Designing a minibinder against a DUF3168 domain-containing protein

The target was a DUF3168 domain-containing protein.

Target sequence: MNDAVKEYIRKVKRLIVEGLETNFPTLLLYEDEVPQEETTAYDNGAPYFLMVLKMGAINKQDDVKFLSQDFTIDFYCENRDDVDEIALDLISILKVIPSVTYSSSQKFRARHSDTNRFVDIVTLQFKRGMKLEC

Starting binder sequence: SNNYSPENQRVIAITRETAAEYGLEVVSIDIDDRTEMVTVRLAGGIEVEFPKEDVDGLHNLLDFVKRHMQ

Modelled complex:
Amino acid sequence: MNDAVKEYIRKVKRLIVEGLETNFPTLLLYEDEVPQEETTAYDNGAPYFLMVLKMGAINKQDDVKFLSQDFTIDFYCENRDDVDEIALDLISILKVIPSVTYSSSQKFRARHSDTNRFVDIVTLQFKRGMKLEC
Amino acid sequence: SNNYSPENQRVIAITRETAAEYGLEVVSIDIDDRTEMVTVRLAGGIEVEFPKEDVDGLHNLLDFVKRHMQ
Repeated sequence: MNDAVKEYIRKVKRLIVEGLETNFPTLLLYEDEVPQEETTAYDNGAPYFLMVLKMGAINKQDDVKFLSQDFTIDFYCENRDDVDEIALDLISILKVIPSVTYSSSQKFRARHSDTNRFVDIVTLQFKRGMKLEC
Repeated sequence: SNNYSPENQRVIAITRETAAEYGLEVVSIDIDDRTEMVTVRLAGGIEVEFPKEDVDGLHNLLDFVKRHMQ
């Protein structure tokens, strides 16, 4: 059931992952969560420079045959001054994938007063479309 | 400067509620009306900054703070 759309879902996700890894080979990509190894490395002084892909909810569109799926890229960047340029590049790379649209972004910063470590966290929100088999 | 505005009161309430979800103690919340930036001082000497318009997306940042900066 739904074999064509399942294959399409897999294809679009593969295009997203390949686009990110090809264009940002030094920016580590994880799915769903930051692994414990990165948390431990950060606690031991390694800088944060990574992104997390999260596939989100499936929603209806105006046409009953069409669905959309939310997804996000959470981008973590420690002590850098080019965060906006990197975010723009991420948006540009993903927008060329058919049926992928950019929705919005949010930007946050945290720091500890005892150190000069600050981390910017940018959440990029996207949608992708799909057609349900009838 | 103006904590009385309905928008600023909403931002403060959401910030406190979100911090409570992660067990983070809020020391102060300051909103700069000129820049529209929010600065939150948390227990343990932690400072968080974000644009007022982005308050609804704090979960990822405060999860990071809870995991790494406690």

Every structure here, and every gain, loss or tie in binding, was computed rather than measured.

F50V+L61M: a much worse binder, by prediction. In the starting design, F50 on the binder's third strand and L61 on its second helix both rested on the target's F108, and L61 also reached R109, A110 and I121. The mutant could not be placed on the target with confidence. Trading an aromatic ring for a small valine may have weakened this hydrophobic cluster, though the methionine could share the blame.

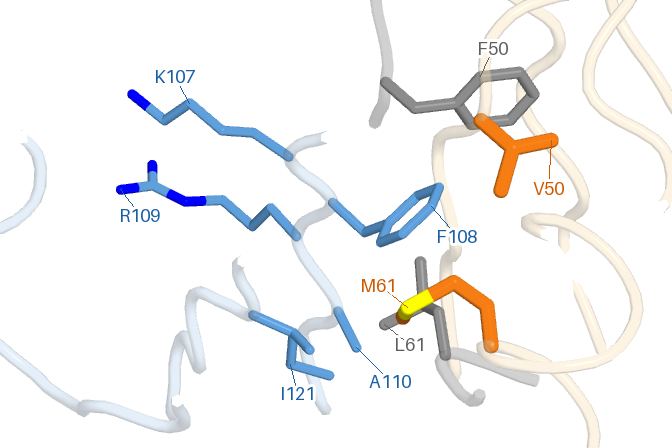
F50V+L61M near target F108, A110 and I121, with old side chains in gray, new ones in orange and target residues in blue. Here and below, any dashes link polar atoms that lie close in one sampled model; the text counts only contacts that most of the models share.

The short version for G57L+F64Y: likely no real change in predicted binding. On the binder's second helix, leucine pressed against the target's Q106 and F108, which glycine had only grazed. The tyrosine at 64 kept target Y76 and V119 and hydrogen-bonded to E78, but gave up the phenylalanine's contacts with Y42, Y48 and I121. Binder H68 also swapped a hydrogen bond to target Y48 for a backbone one with R117. Gains and losses may have cancelled, and the starting design remained the current lead.

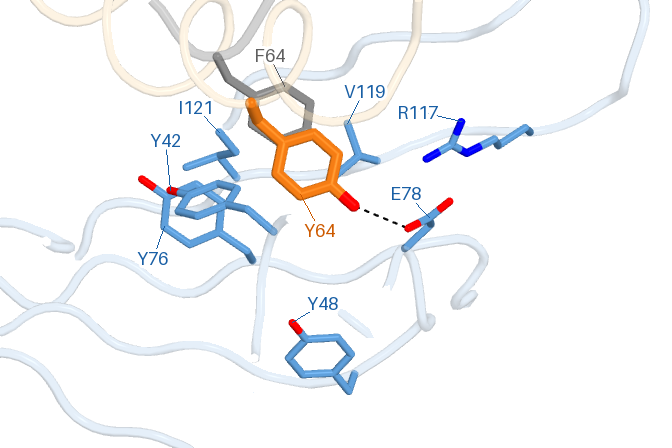
F64Y among target Y42, Y48, Y76, E78, V119 and I121.

In silico, the D63E mutant's affinity was on par with the current lead's. Neither acid made lasting contact with the target from this helical position, so an extra methylene had little to alter. The mutation was not kept.

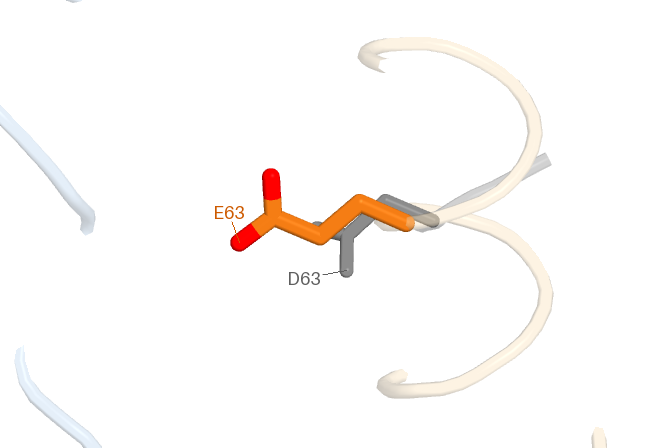
D63E, with no target residue close enough to draw.

E47P likely disfavored complex formation, and strongly. The backbone of binder E47 had hydrogen-bonded to that of target R111, part of the pairing between the binder's third strand and a target strand. No reliable pose emerged for the mutant. Proline lacks an amide hydrogen and fits poorly in a strand, so it probably disrupted that pairing.

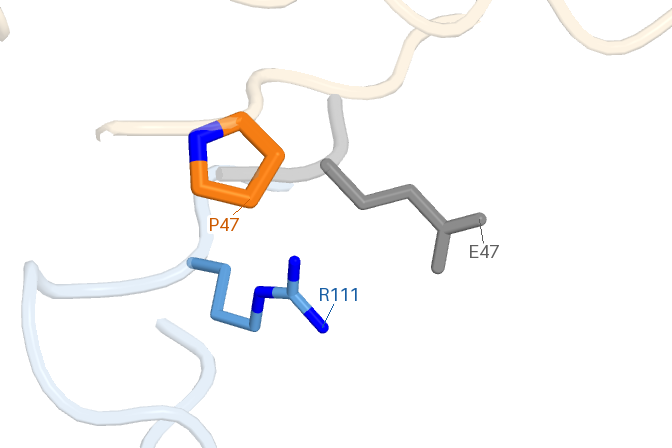
E47P beside target R111.

With E49R+L61W, the complex was expected to form less readily. Binder E49 had paired its backbone with target R109, while L61 lay against the patch around F108. The mutant's placement was uncertain, leaving the cause open: arginine would put a positive charge near the target's R109, and tryptophan may have been too bulky for the space at 61.

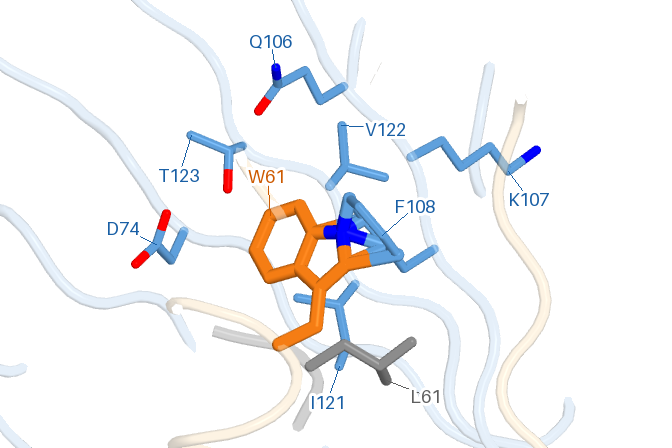
L61W near target Q106, F108, I121 and T123.

M69F: a better binder, according to the prediction. This loop residue near the binder's C-terminus lay against the target's A110, R111 and H112 both before and after. With the partners unchanged, the gain plausibly came from a flat, rigid ring covering that surface better than a flexible methionine. The mutant became the current lead.

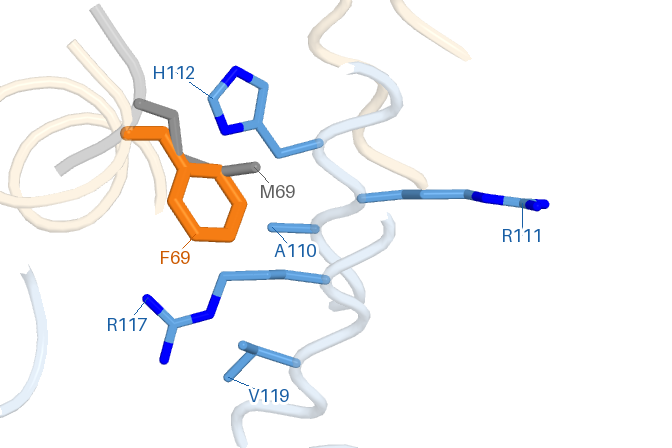
M69F next to target A110, R111 and H112.

The short version for V48D+F69L: much worse predicted binding. Binder V48, on the third strand, had touched target A110, and F69 had covered A110 through H112. The mutant found no dependable pose. Burying an aspartate against alanine should be costly, and leucine removed the newly gained ring, but the two effects could not be separated.

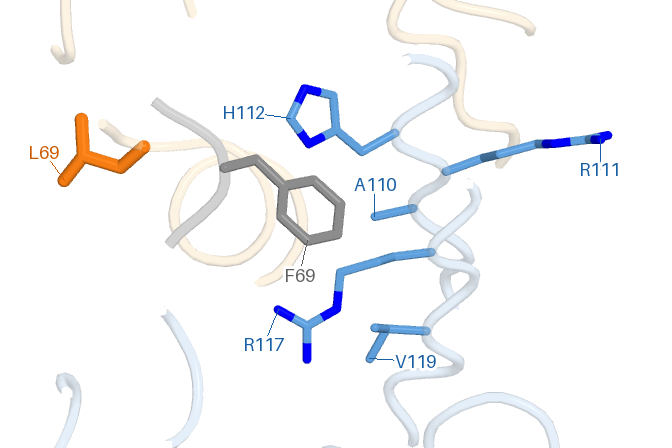
F69L near target A110, R111 and H112, with the mutant laid onto the earlier design's pose.

In silico, the H68E+F69L mutant's affinity fell far below the current lead's. H68, late in the binder's second helix, had leaned on target T39 and Y48 and hydrogen-bonded to the latter. Again there was no trustworthy pose. Glutamate would bring a negative charge near target D43, although F69L, shared with the previous mutant, could also explain the loss.

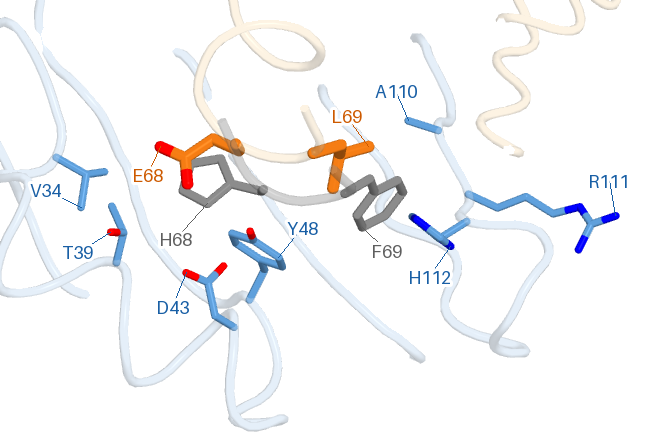
H68E+F69L near target T39, D43, Y48 and H112.

I46V+L58K likely disfavored complex formation by a wide margin. On the binder's strand, isoleucine had rested on target H112, which valine only brushed. On its helix, lysine made little of leucine's contact with target F108, and binder D54 lost that ring too. A charged side chain at the edge of the hydrophobic cluster was a plausible cause, though it was not tested alone.

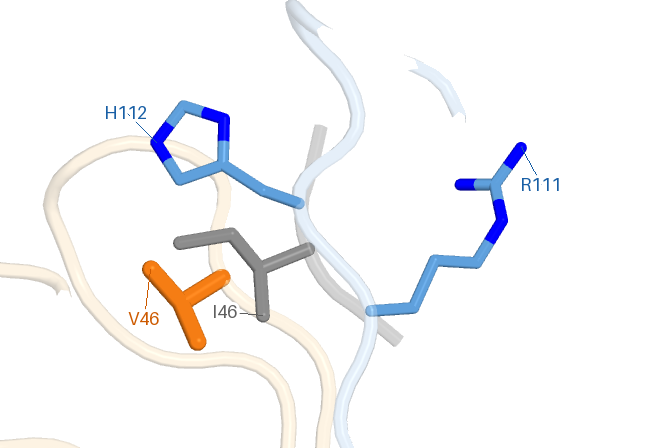
I46V beside target R111 and H112.

With F50Y+N60V, the complex was expected to form more readily. Tyrosine kept an aromatic ring on target F108. On the binder's helix, N60 had hydrogen-bonded to target K54 and D74, whereas valine simply sat against D74. Surface hydrogen bonds compete with water and may have been worth little here, but neither mutation could be credited alone. Both entered the current lead.

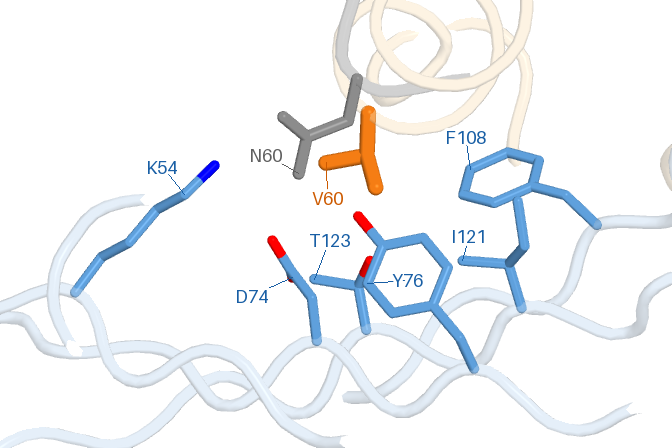
N60V near target K54, D74, Y76, I121 and T123.

G45N+I46V: a predicted better binder, and both mutations were carried forward. Binder position 45 kept its backbone pairing with target S113, shedding a second hydrogen bond there, while the new asparagine touched and hydrogen-bonded to D114. Its amide is a natural partner for a carboxylate. Valine maintained the contact with target H112. Its success here suggested that L58K had caused the earlier loss with I46V.

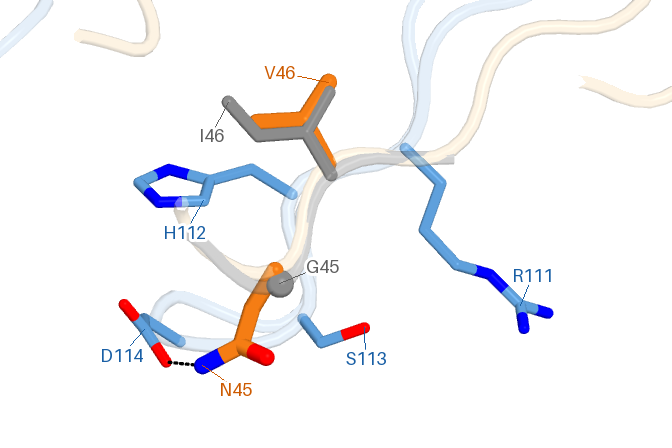
G45N+I46V alongside target H112, S113 and D114.

The short version for H68W+F69E: binding was predicted to be far weaker. Tryptophan left the histidine's partners, target T39 and Y48, for A110, R111, H112 and V119, largely the site binder F69 had occupied. Glutamate at 69 held no stable contact. Binder R67 gained a salt bridge to target D43 and P51 reached F108, but binder D54 and V60 lost Q106 and D74. One ring apparently could not do the work of two. The mutant was dropped.

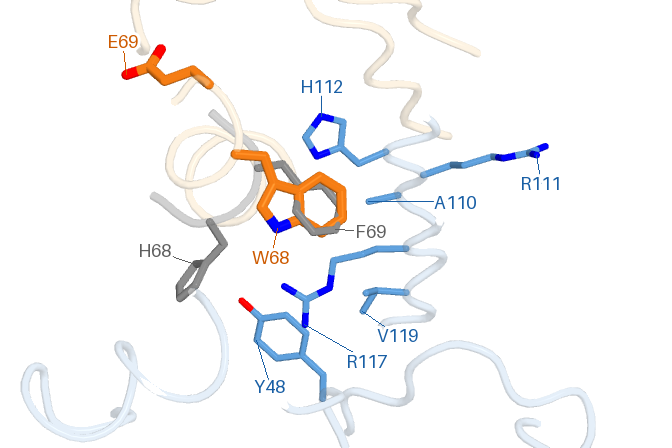
H68W+F69E near target Y48, A110, R111 and H112, with the old binder laid onto the new pose.

In silico, the Y50M+F64Y mutant's affinity declined sharply relative to the current lead's. Methionine still touched target F108. Tyrosine at 64 again bonded to target E78, this time surrendering Y48 and A110. Binder V60 and L61 picked up contacts, while V48 and F69 lost some. Since F64Y had been tolerated alongside G57L, losing the ring at 50 was the more likely cause, though the backgrounds differed.

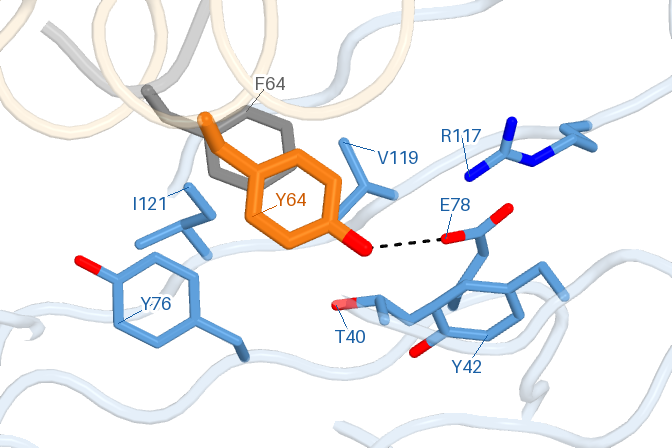
F64Y near target Y76, E78, V119 and I121.

V46A+L61E likely disfavored complex formation heavily. Binder V46 had contacted target H112 and L61 had contacted F108, but the mutant could not be positioned reliably. Alanine would offer the histidine less surface, and glutamate would push a charge into the hydrophobic cluster.

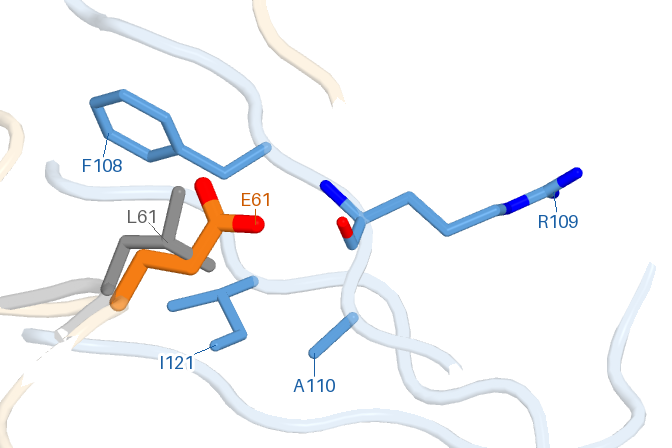
L61E facing target F108, R109, A110 and I121.

With D56P, the complex was expected to form less readily. Neither residue at this position in the binder's second helix touched the target consistently, so contacts did not explain the decline. Proline may have altered the helix itself.

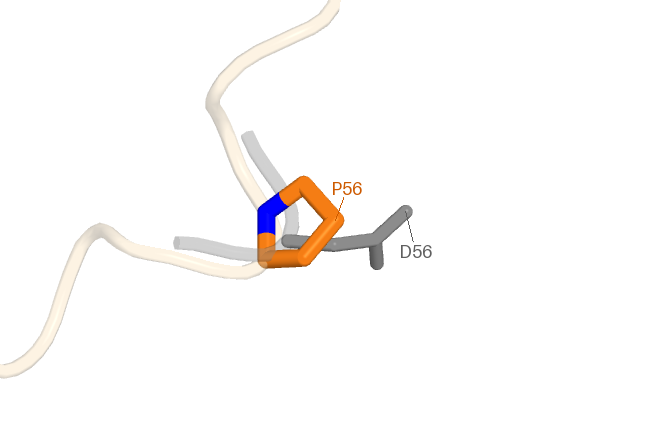
D56P, with no target residue within drawing range.

Y50F+L61A: a much better binder, as modelled, and the new current lead. Position 50 returned to phenylalanine, and both mutated residues stayed on target F108. Binder V48 now reached that ring as well, D54 hydrogen-bonded to the backbone of target K107, and V60 added T123. The small alanine may have let the binder settle closer, consistent with the poor showing of mutants carrying methionine, tryptophan or glutamate at 61. Removing the hydroxyl at 50 may also have helped.

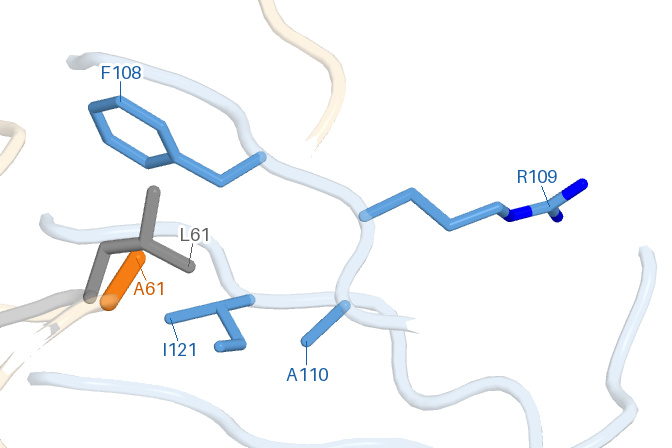
L61A facing target F108, R109, A110 and I121.

The short version for V46I+V60L: much worse binding, as computed. Isoleucine kept target H112, leucine added I121 to valine's D74 and T123, and binder N45 gained a backbone hydrogen bond with S113. However, binder V48 came off target F108, and R67 lost its salt bridge to target E33. The larger side chains may have propped the surfaces apart, and neither was kept.

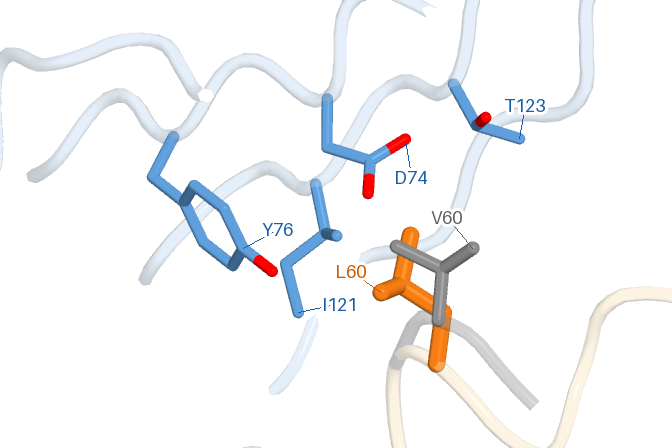
V60L near target D74, Y76, I121 and T123.

The best design overall was therefore the one reached with Y50F+L61A. It differed from the start by G45N+I46V+N60V+L61A+M69F and was predicted to bind far better, with a confidently modelled interface.

Final binder sequence: SNNYSPENQRVIAITRETAAEYGLEVVSIDIDDRTEMVTVRLAGNVEVEFPKEDVDGLHVALDFVKRHFQ

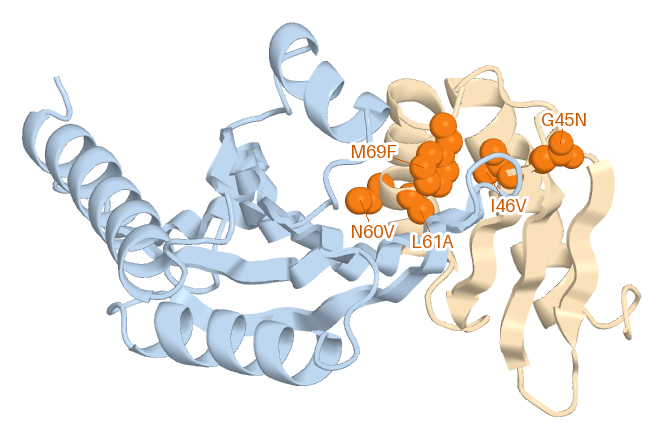
The final complex, with the target in pale blue, the binder in pale orange and side chains that differ from the start as orange spheres.

The predictions favored a binder that paired its backbone at 45, 47 and 49 with the target's S113, R111 and R109, with asparagine at 45 reaching D114 and valine at 46 against H112. Around target F108, they favored an aromatic ring at binder position 50, hydrophobic side chains at 48 and 58, and a small alanine at 61, with a compact valine at 60 against target D74 and T123. Further along, the preferred binder set F64 among target Y48, Y76, A110, V119 and I121, H68 against T39 and Y48, and F69 over A110 through H112. Binder D54 and R67 added polar links to target K107 and E33.

The changes to avoid, on these predictions, were proline at 47 or 56, charges at 48, 58, 61, 68 or 69, loss of the ring at 50 or 69, and extra bulk at 60 or 61. Apart from the prolines, these warnings came from paired mutations, so they applied less certainly to each position alone.